Scientist: The target is an AraC family transcriptional regulator from Pseudomonas sp. v388, possibly just one domain of it: MMNSITRPLSISQVAQGCSLSRSHFSRAFKKNTGYSPQDWFLHAKIERSKQLLESGMPITQVSLECGFADQSHFTRTFTRKTGQSPMAWRRAQIRD

The starting binder is a nanobody of 112 residues: EVQLVESGGGLVQAGGSLRLSCVASGITISNNIMAWYRQPPGNERDWVATIRRDLTYYADSVKGRFTVSRDNAKNTLYLQMNSLEPEDTATYYCWDSNNRIWGQGTLVTVSS

Predicted structure:
């Protein structure tokens, strides 16, 4: 499951592989990790995107590599989760 | 003392190859997110490539020609540059994004 963070693999696919209902899997997952599966995948995407931004990768490429539908959705989600736009984040982490 | 030291730059003809090295001392880079940048003369520093765990990422202008890698035993980051073009002329810098440290740079000049 962890190896699928960067690939398009749905919670339904993971739950089916474990022979569980979606509801049962979600509750068990949240109990064990503190996150719903959807929240956990989003958190992982955002953490990966922070890492790629900090390395200098352009924002359009980061959104693609992290599996966001488009740059606008990435920007809104990243800003909501971190309090900063992707551009501001990258600039703050990379100094001359 | 913590530092990154690039080497392997030089003068090469178009179509040629170079391998750049970035040796880290005072830190271990094996788990770090490392990048190569380049600064063409009179221009801003541009991102070239990133390595994160076993995944590698490239700027469109170098994809298919450049390969980033690392040797954890030697605490060294590499950039293999093939099919070099005059537009690749720049000072190349190693960047450790975890520790936010730049190397000193190594000059690559590609002549026609």
């Amino acid at each position: 499951m962890m190896n699928s963070i960067t690939r398009p693999l749905s919670i339904s696919q993971v739950a089916q592989g474990c022979s569980l209902s979606r509801s049962h899997f979600s509750r068990a997952f949240k109990k064990n990790t503190g996150y719903s599966p959807q929240d956990w995948f989003l958190h992982a995407k955002i953490e990966r995107s922070k890492q790629l931004l900090e390395s200098g990768m352009p924002i359009t490429q980061v959104s693609l590599e992290c599996g966001f539908a488009d740059q606008s959705h990435f920007t809104r989600t990243f800003t909501r989760k971190t309090g900063q736009s992707p551009m501001a984040w990258r600039r703050a982490q990379i100094r001359d | 003392e913590v530092q990154l030291v690039e080497s392997g730059g030089g003068l090469v003809q178009a179509g040629g190859s170079l391998r750049l090295s970035c040796v880290a001392s005072g830190i271990t880079i094996s788990n770090n997110i490392m990048a190569w940048y380049r600064q063409p003369p009179g221009n801003e520093r541009d991102w070239v490539a990133t390595i994160r765990r076993d995944l590698t990422y490239y700027a469109d202008s170098v994809k298919g020609r450049f390969t980033v890698s690392r040797d954890n035993a030697k605490n060294t980051l590499y950039l293999q540059m093939n099919s070099l073009e005059p537009e690749d002329t720049a000072t190349y810098y190693c960047w450790d994004s975890n520790n936010r440290i730049w190397g000193q740079g190594t000059l690559v000049t590609v002549s026609s």

Where do they meet?

Colleague: Mainly along the target's stretch from Arg48 to Glu65, which has two helical segments joined by a loop, and near its C-terminus, from Gln93 onward. Numbering is sequential along each chain, with no antibody scheme. All structures and outcomes here are model predictions, untested by experiment.

Scientist: The starting design is the current lead. Its Tyr57, in CDR2, hydrogen-bonds to target Arg48 and rests against Leu52, Met57 and Glu65. True or false: the Tyr57→Asn mutant and the current lead bind about equally?

Colleague: False; predicted binding is far worse. No reliable binding arrangement emerges. Asparagine can hydrogen-bond, but probably lacks the reach and broad surface of tyrosine.

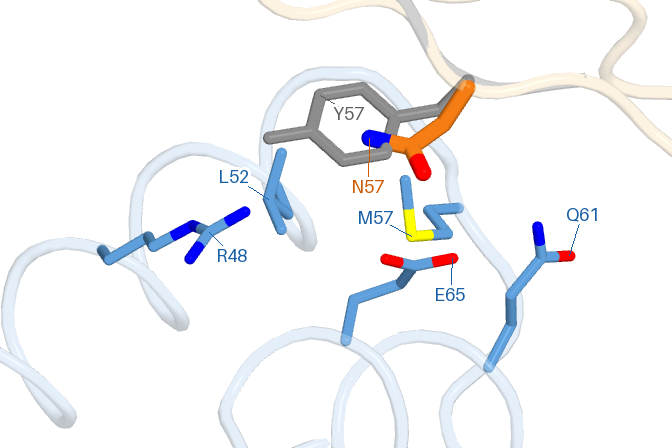
Tyr57→Asn laid onto the earlier pose near target Arg48, Leu52 and Met57, with the old side chain gray, the new one orange and target residues blue. Dashes in these pictures mark polar contacts in a single prediction; some don't hold up in repeat predictions, and the text doesn't count them.

Scientist: Binder Ile33, in CDR1, leans on target Gln51. If we introduce Ile33→Gln, should we expect an improvement?

Colleague: No, expect a steep decline. The mutant's placement is uncertain. A longer, flexible side chain may fit poorly where a compact, branched one sits.

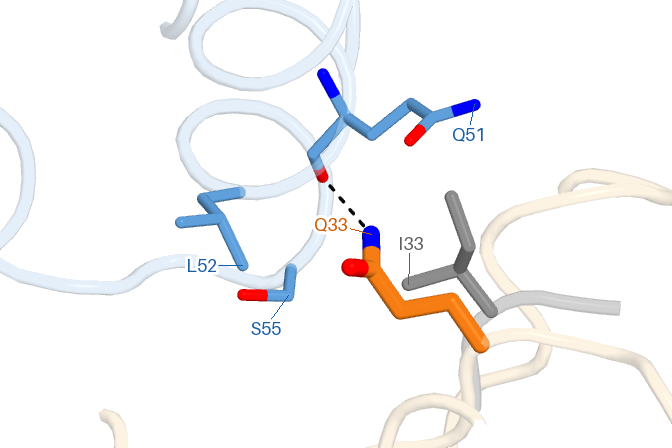
Ile33→Gln near target Gln51, Leu52 and Ser55.

Scientist: In CDR3, binder Arg100 hydrogen-bonds to target Gln93. Can you tell me whether Arg100→Glu damages the interface?

Colleague: Yes, predicted binding suffers badly, with no convincing docked structure. The change reverses a charge, and the target's nearby Glu54 could repel the new carboxylate.

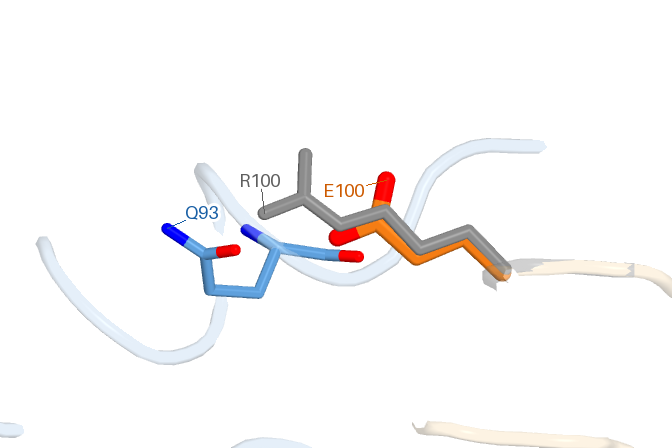
Arg100→Glu laid onto the earlier pose beside target Gln93.

Scientist: Back to binder Tyr57, which spans target Arg48, Leu52, Met57 and Glu65. Does Tyr57→Leu strengthen binding?

Colleague: No, modelled binding gets much weaker, and the complex is poorly defined. Leucine keeps hydrophobic character, but presumably covers too little and offers Arg48 no hydrogen bond.

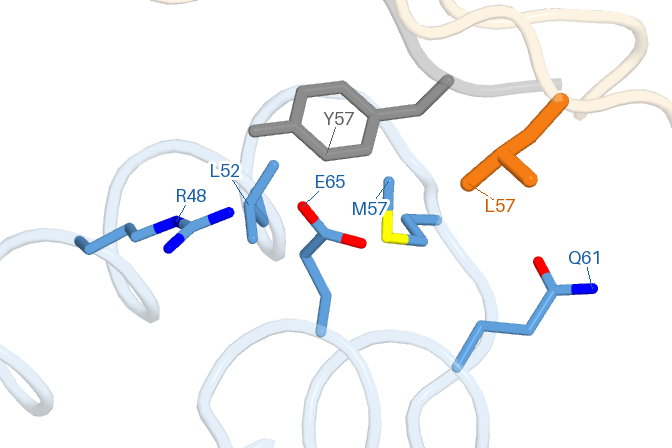
Tyr57→Leu near target Arg48, Leu52 and Met57.

Scientist: Take the binder's Tyr57 and Arg100 together, hydrogen-bonded to target Arg48 and Gln93 respectively. My claim is that Tyr57→Asp + Arg100→Ser binds about as well as the current lead. Is that true?

Colleague: No; it is predicted to bind far worse, with no dependable placement. Aspartate could in principle pair with Arg48, but both changes shorten contacting side chains, and their effects cannot be separated.

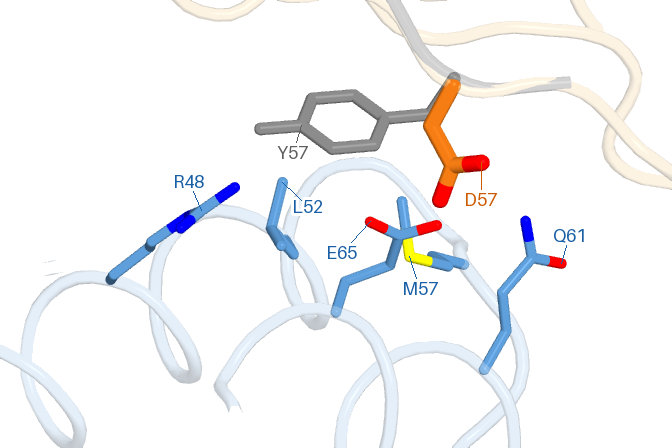
Tyr57→Asp laid onto the earlier pose near target Arg48, Met57 and Glu65.

Scientist: Binder Thr50, in CDR2, sits against target Ser55 and hydrogen-bonds to it. Should we expect Thr50→Ser to improve things?

Colleague: No, expect a large drop. The mutant finds no well-supported position on the target. Serine retains the hydroxyl, so threonine's methyl probably matters, filling space or orienting that hydroxyl.

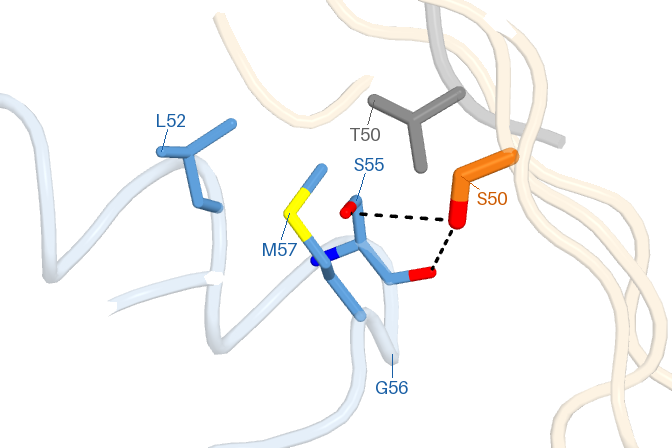
Thr50→Ser near target Ser55, Gly56 and Met57.

Scientist: Consider binder Arg100 again, with its hydrogen bond to target Gln93. Would Arg100→Lys damage the interface?

Colleague: No, it likely benefits binding, and this mutant becomes the current lead. Lys100 still hydrogen-bonds to Gln93 and adds a salt bridge to target Glu54, while binder Trp102 gains contact with target Ile94. Lysine's shorter side chain seems to put the positive charge in a better place.

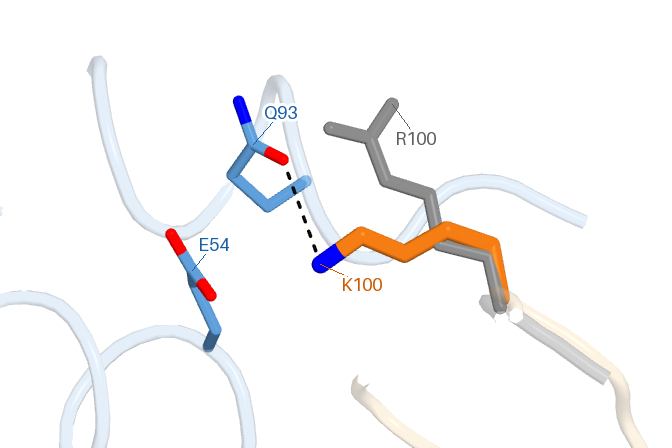
Arg100→Lys with target Glu54 and Gln93.

Scientist: With Lys100 carried forward, binder Tyr57 still meets target Arg48, Leu52, Met57 and Glu65. Does Tyr57→Ile strengthen binding?

Colleague: No, predicted binding is far weaker, and the docking is unresolved. A short, branched hydrocarbon apparently cannot replace a flat ring with a polar tip.

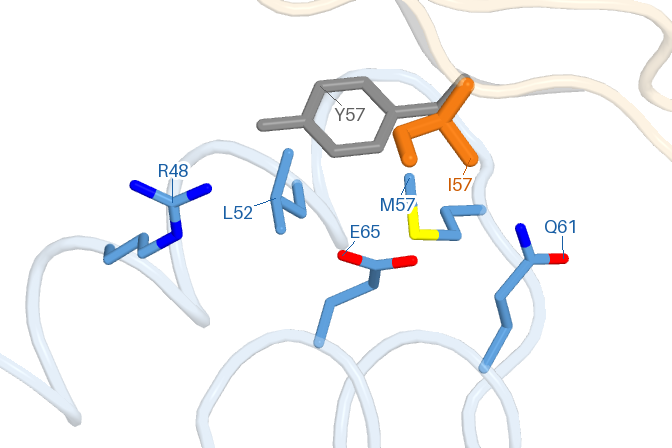
Tyr57→Ile laid onto the earlier pose near target Arg48, Leu52 and Met57.

Scientist: For that same tyrosine and its target partners, true or false: Tyr57→Met and the current lead bind about equally?

Colleague: False; the mutant is expected to bind much worse, again without a trustworthy structure. Methionine has more reach, but probably misses the ring's rigidity and the hydrogen bond to Arg48.

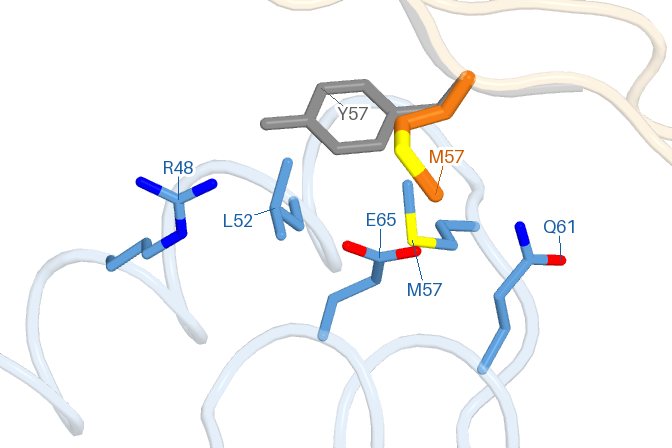
Tyr57→Met laid onto the earlier pose near target Leu52, Met57 and Glu65.

Scientist: Next door, binder Tyr58 hydrogen-bonds through its backbone to target Gln61. If we introduce Tyr58→Ser, should the binder improve?

Colleague: No, expect a decline. Ser58 only grazes Gln61, and the hydrogen bond is gone. Serine has the same backbone atoms, so the ring may help indirectly by holding this segment in position.

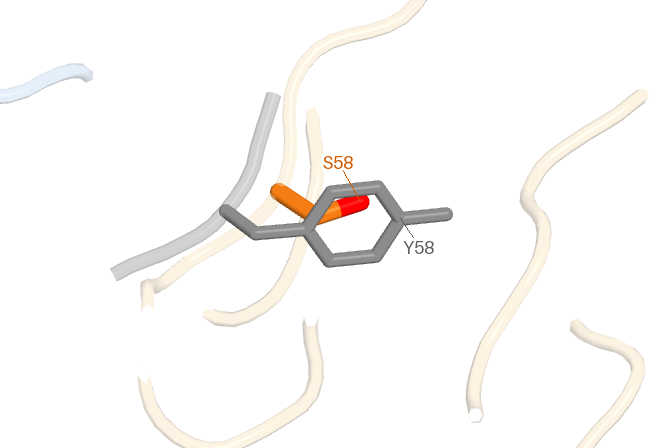
Tyr58→Ser, with no target residue close enough to be drawn.

Scientist: Binder Thr50 still nestles against target Ser55 and hydrogen-bonds to it. Can you tell me whether Thr50→Ser damages the interface now that Lys100 is present?

Colleague: Yes, predicted binding again suffers severely, with no settled arrangement. The methyl appears important in both backgrounds.

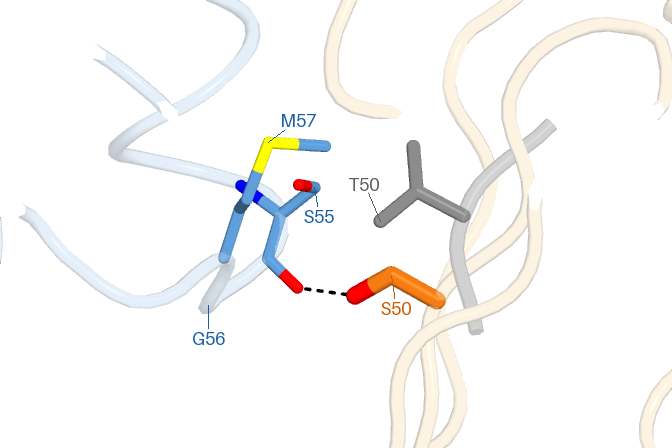
Thr50→Ser near target Ser55, Gly56 and Met57.

Scientist: Binder Leu55, in CDR2, just brushes target Arg48, while Tyr57 hydrogen-bonds to it and covers the neighboring patch. Does Leu55→Met + Tyr57→Phe strengthen binding?

Colleague: No, computed binding gets far weaker, and the mutant cannot be placed reliably. Phenylalanine keeps the ring without the hydroxyl, making the bond to Arg48 a suspect, but Met55 could also be responsible.

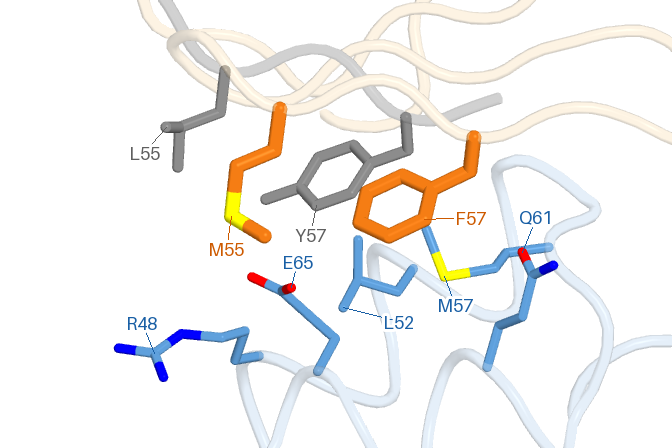
Leu55→Met + Tyr57→Phe near target Arg48, Leu52 and Met57.

Scientist: Binder Ile33 touches target Gln51, and Tyr57 lies across Leu52, Met57 and Glu65. I claim Ile33→Asn + Tyr57→Met binds about as well as the current lead. True or false?

Colleague: False; predicted binding is far worse, with no credible bound structure. Tyr57→Met alone does that too, so this says little about Asn33.

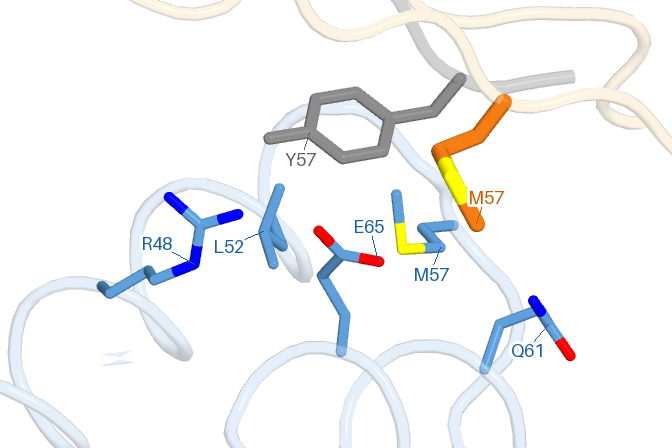
Tyr57→Met near target Arg48, Leu52 and Met57.

Scientist: In CDR3, binder Ser97 rests on target Glu54. Should we expect an improvement from Ser97→Gly?

Colleague: No, expect a sharp decline. How this mutant would dock is unclear. Glycine removes the contacting side chain and may make the loop too flexible.

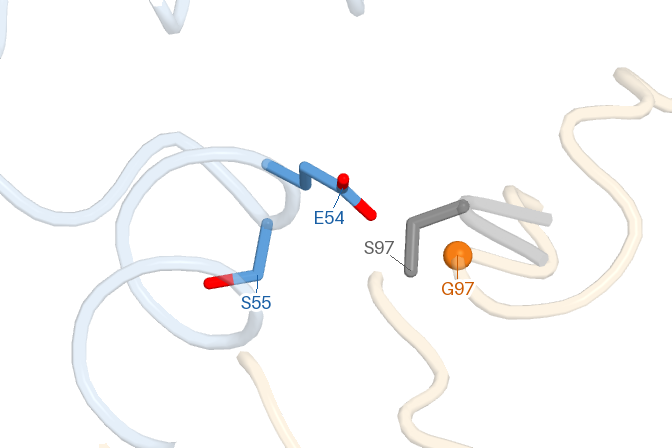
Ser97→Gly near target Glu54 and Ser55.

Scientist: Binder Arg52, in CDR2, hydrogen-bonds to target Gln51 and lies close to the likewise positive Arg48. Would Arg52→Ile damage the interface?

Colleague: No, binding likely benefits, making this the current lead. Ile52 only lightly touches target Arg48, Gln51 and Leu52, and binder Ser97 trades its packing against Glu54 for a hydrogen bond to that residue's backbone. Relief of charge repulsion plausibly outweighs the lost bond to Gln51.

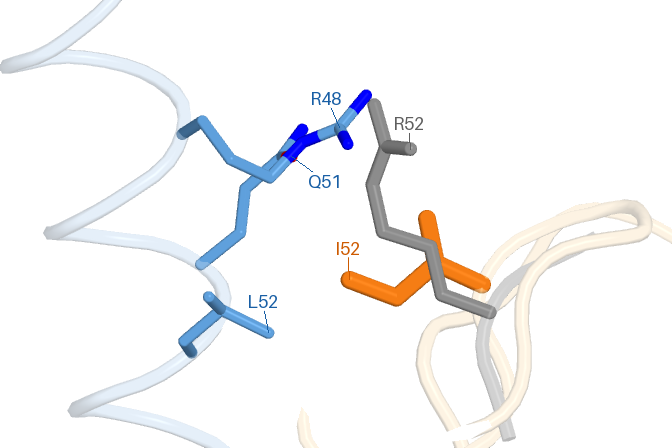
Arg52→Ile with target Arg48, Gln51 and Leu52.

Scientist: We now carry Ile52 and Lys100. Binder Trp95, in CDR3, hydrogen-bonds to the backbone of target Glu54 and presses against Ser55 and Ile94. Does Trp95→Phe strengthen binding?

Colleague: No, predicted binding stays about the same, so the current lead keeps tryptophan. Phe95 makes only glancing contact with Glu54 and Ser55. Binder Ser97 gains packing against target Ser55, Ala35 loses it, and Lys100 loses its hydrogen bond to Gln93. The contacts don't explain why these losses cost so little.

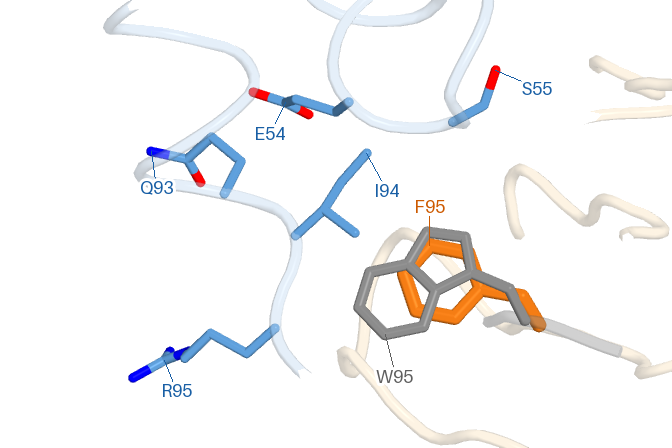
Trp95→Phe near target Glu54, Ser55 and Ile94.

Scientist: Binder Ile33 sits against target Gln51, while binder Asp54, in CDR2, has no persistent target contact. True or false: Ile33→Thr + Asp54→Ser and the current lead bind about equally?

Colleague: False; the mutant is predicted to bind better and becomes the current lead. Thr33 skims target Gln51 and Ser55, Ser54 makes no lasting contact, and binder Ile52 now packs against Gln51. Threonine, branched like isoleucine but smaller, may give Ile52 room, though neither change can be credited alone.

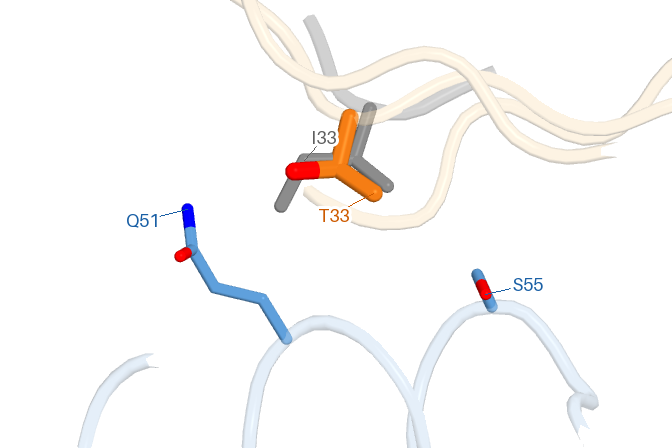
Ile33→Thr near target Gln51 and Ser55.

Scientist: Which design comes out best overall?

Colleague: That one, carrying Ile33→Thr + Arg52→Ile + Asp54→Ser + Arg100→Lys. It is predicted to bind far better than the starting design, with a confidently modelled interface: EVQLVESGGGLVQAGGSLRLSCVASGITISNNTMAWYRQPPGNERDWVATIIRSLTYYADSVKGRFTVSRDNAKNTLYLQMNSLEPEDTATYYCWDSNNKIWGQGTLVTVSS

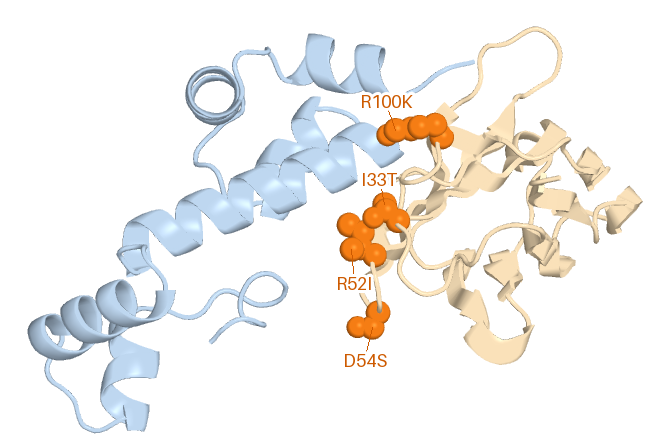
The whole final complex, with the target pale blue, the binder pale orange and side chains that differ from the start as orange spheres.

Scientist: What does this target want from a binder?

Colleague: The predictions favor a close fit around target Ser55 and the following loop. Binder Thr50 supplies both a hydroxyl and a methyl there, alongside the unvaried framework residues Tyr37, which hydrogen-bonds to the target backbone, and Trp47, which covers the loop. They also favor tyrosine at binder position 57, with its ring over target Leu52 and Met57 and a hydrogen bond to Arg48. Every replacement fares far worse.

For charge, they favor binder Lys100, reaching target Glu54 and Gln93, and the uncharged Ile52, against target Gln51 and Leu52. Binder Arg53 remains near target Arg48, a possible repulsion left unexplored. Binder position 33 seems to suit a compact, branched side chain, and position 95 accepts tryptophan or phenylalanine.

They argue against a negative charge at binder position 100, arginine at 52, glutamine at 33, and trimming Thr50, Tyr58 or Ser97, where even a small side chain may be holding the fit together.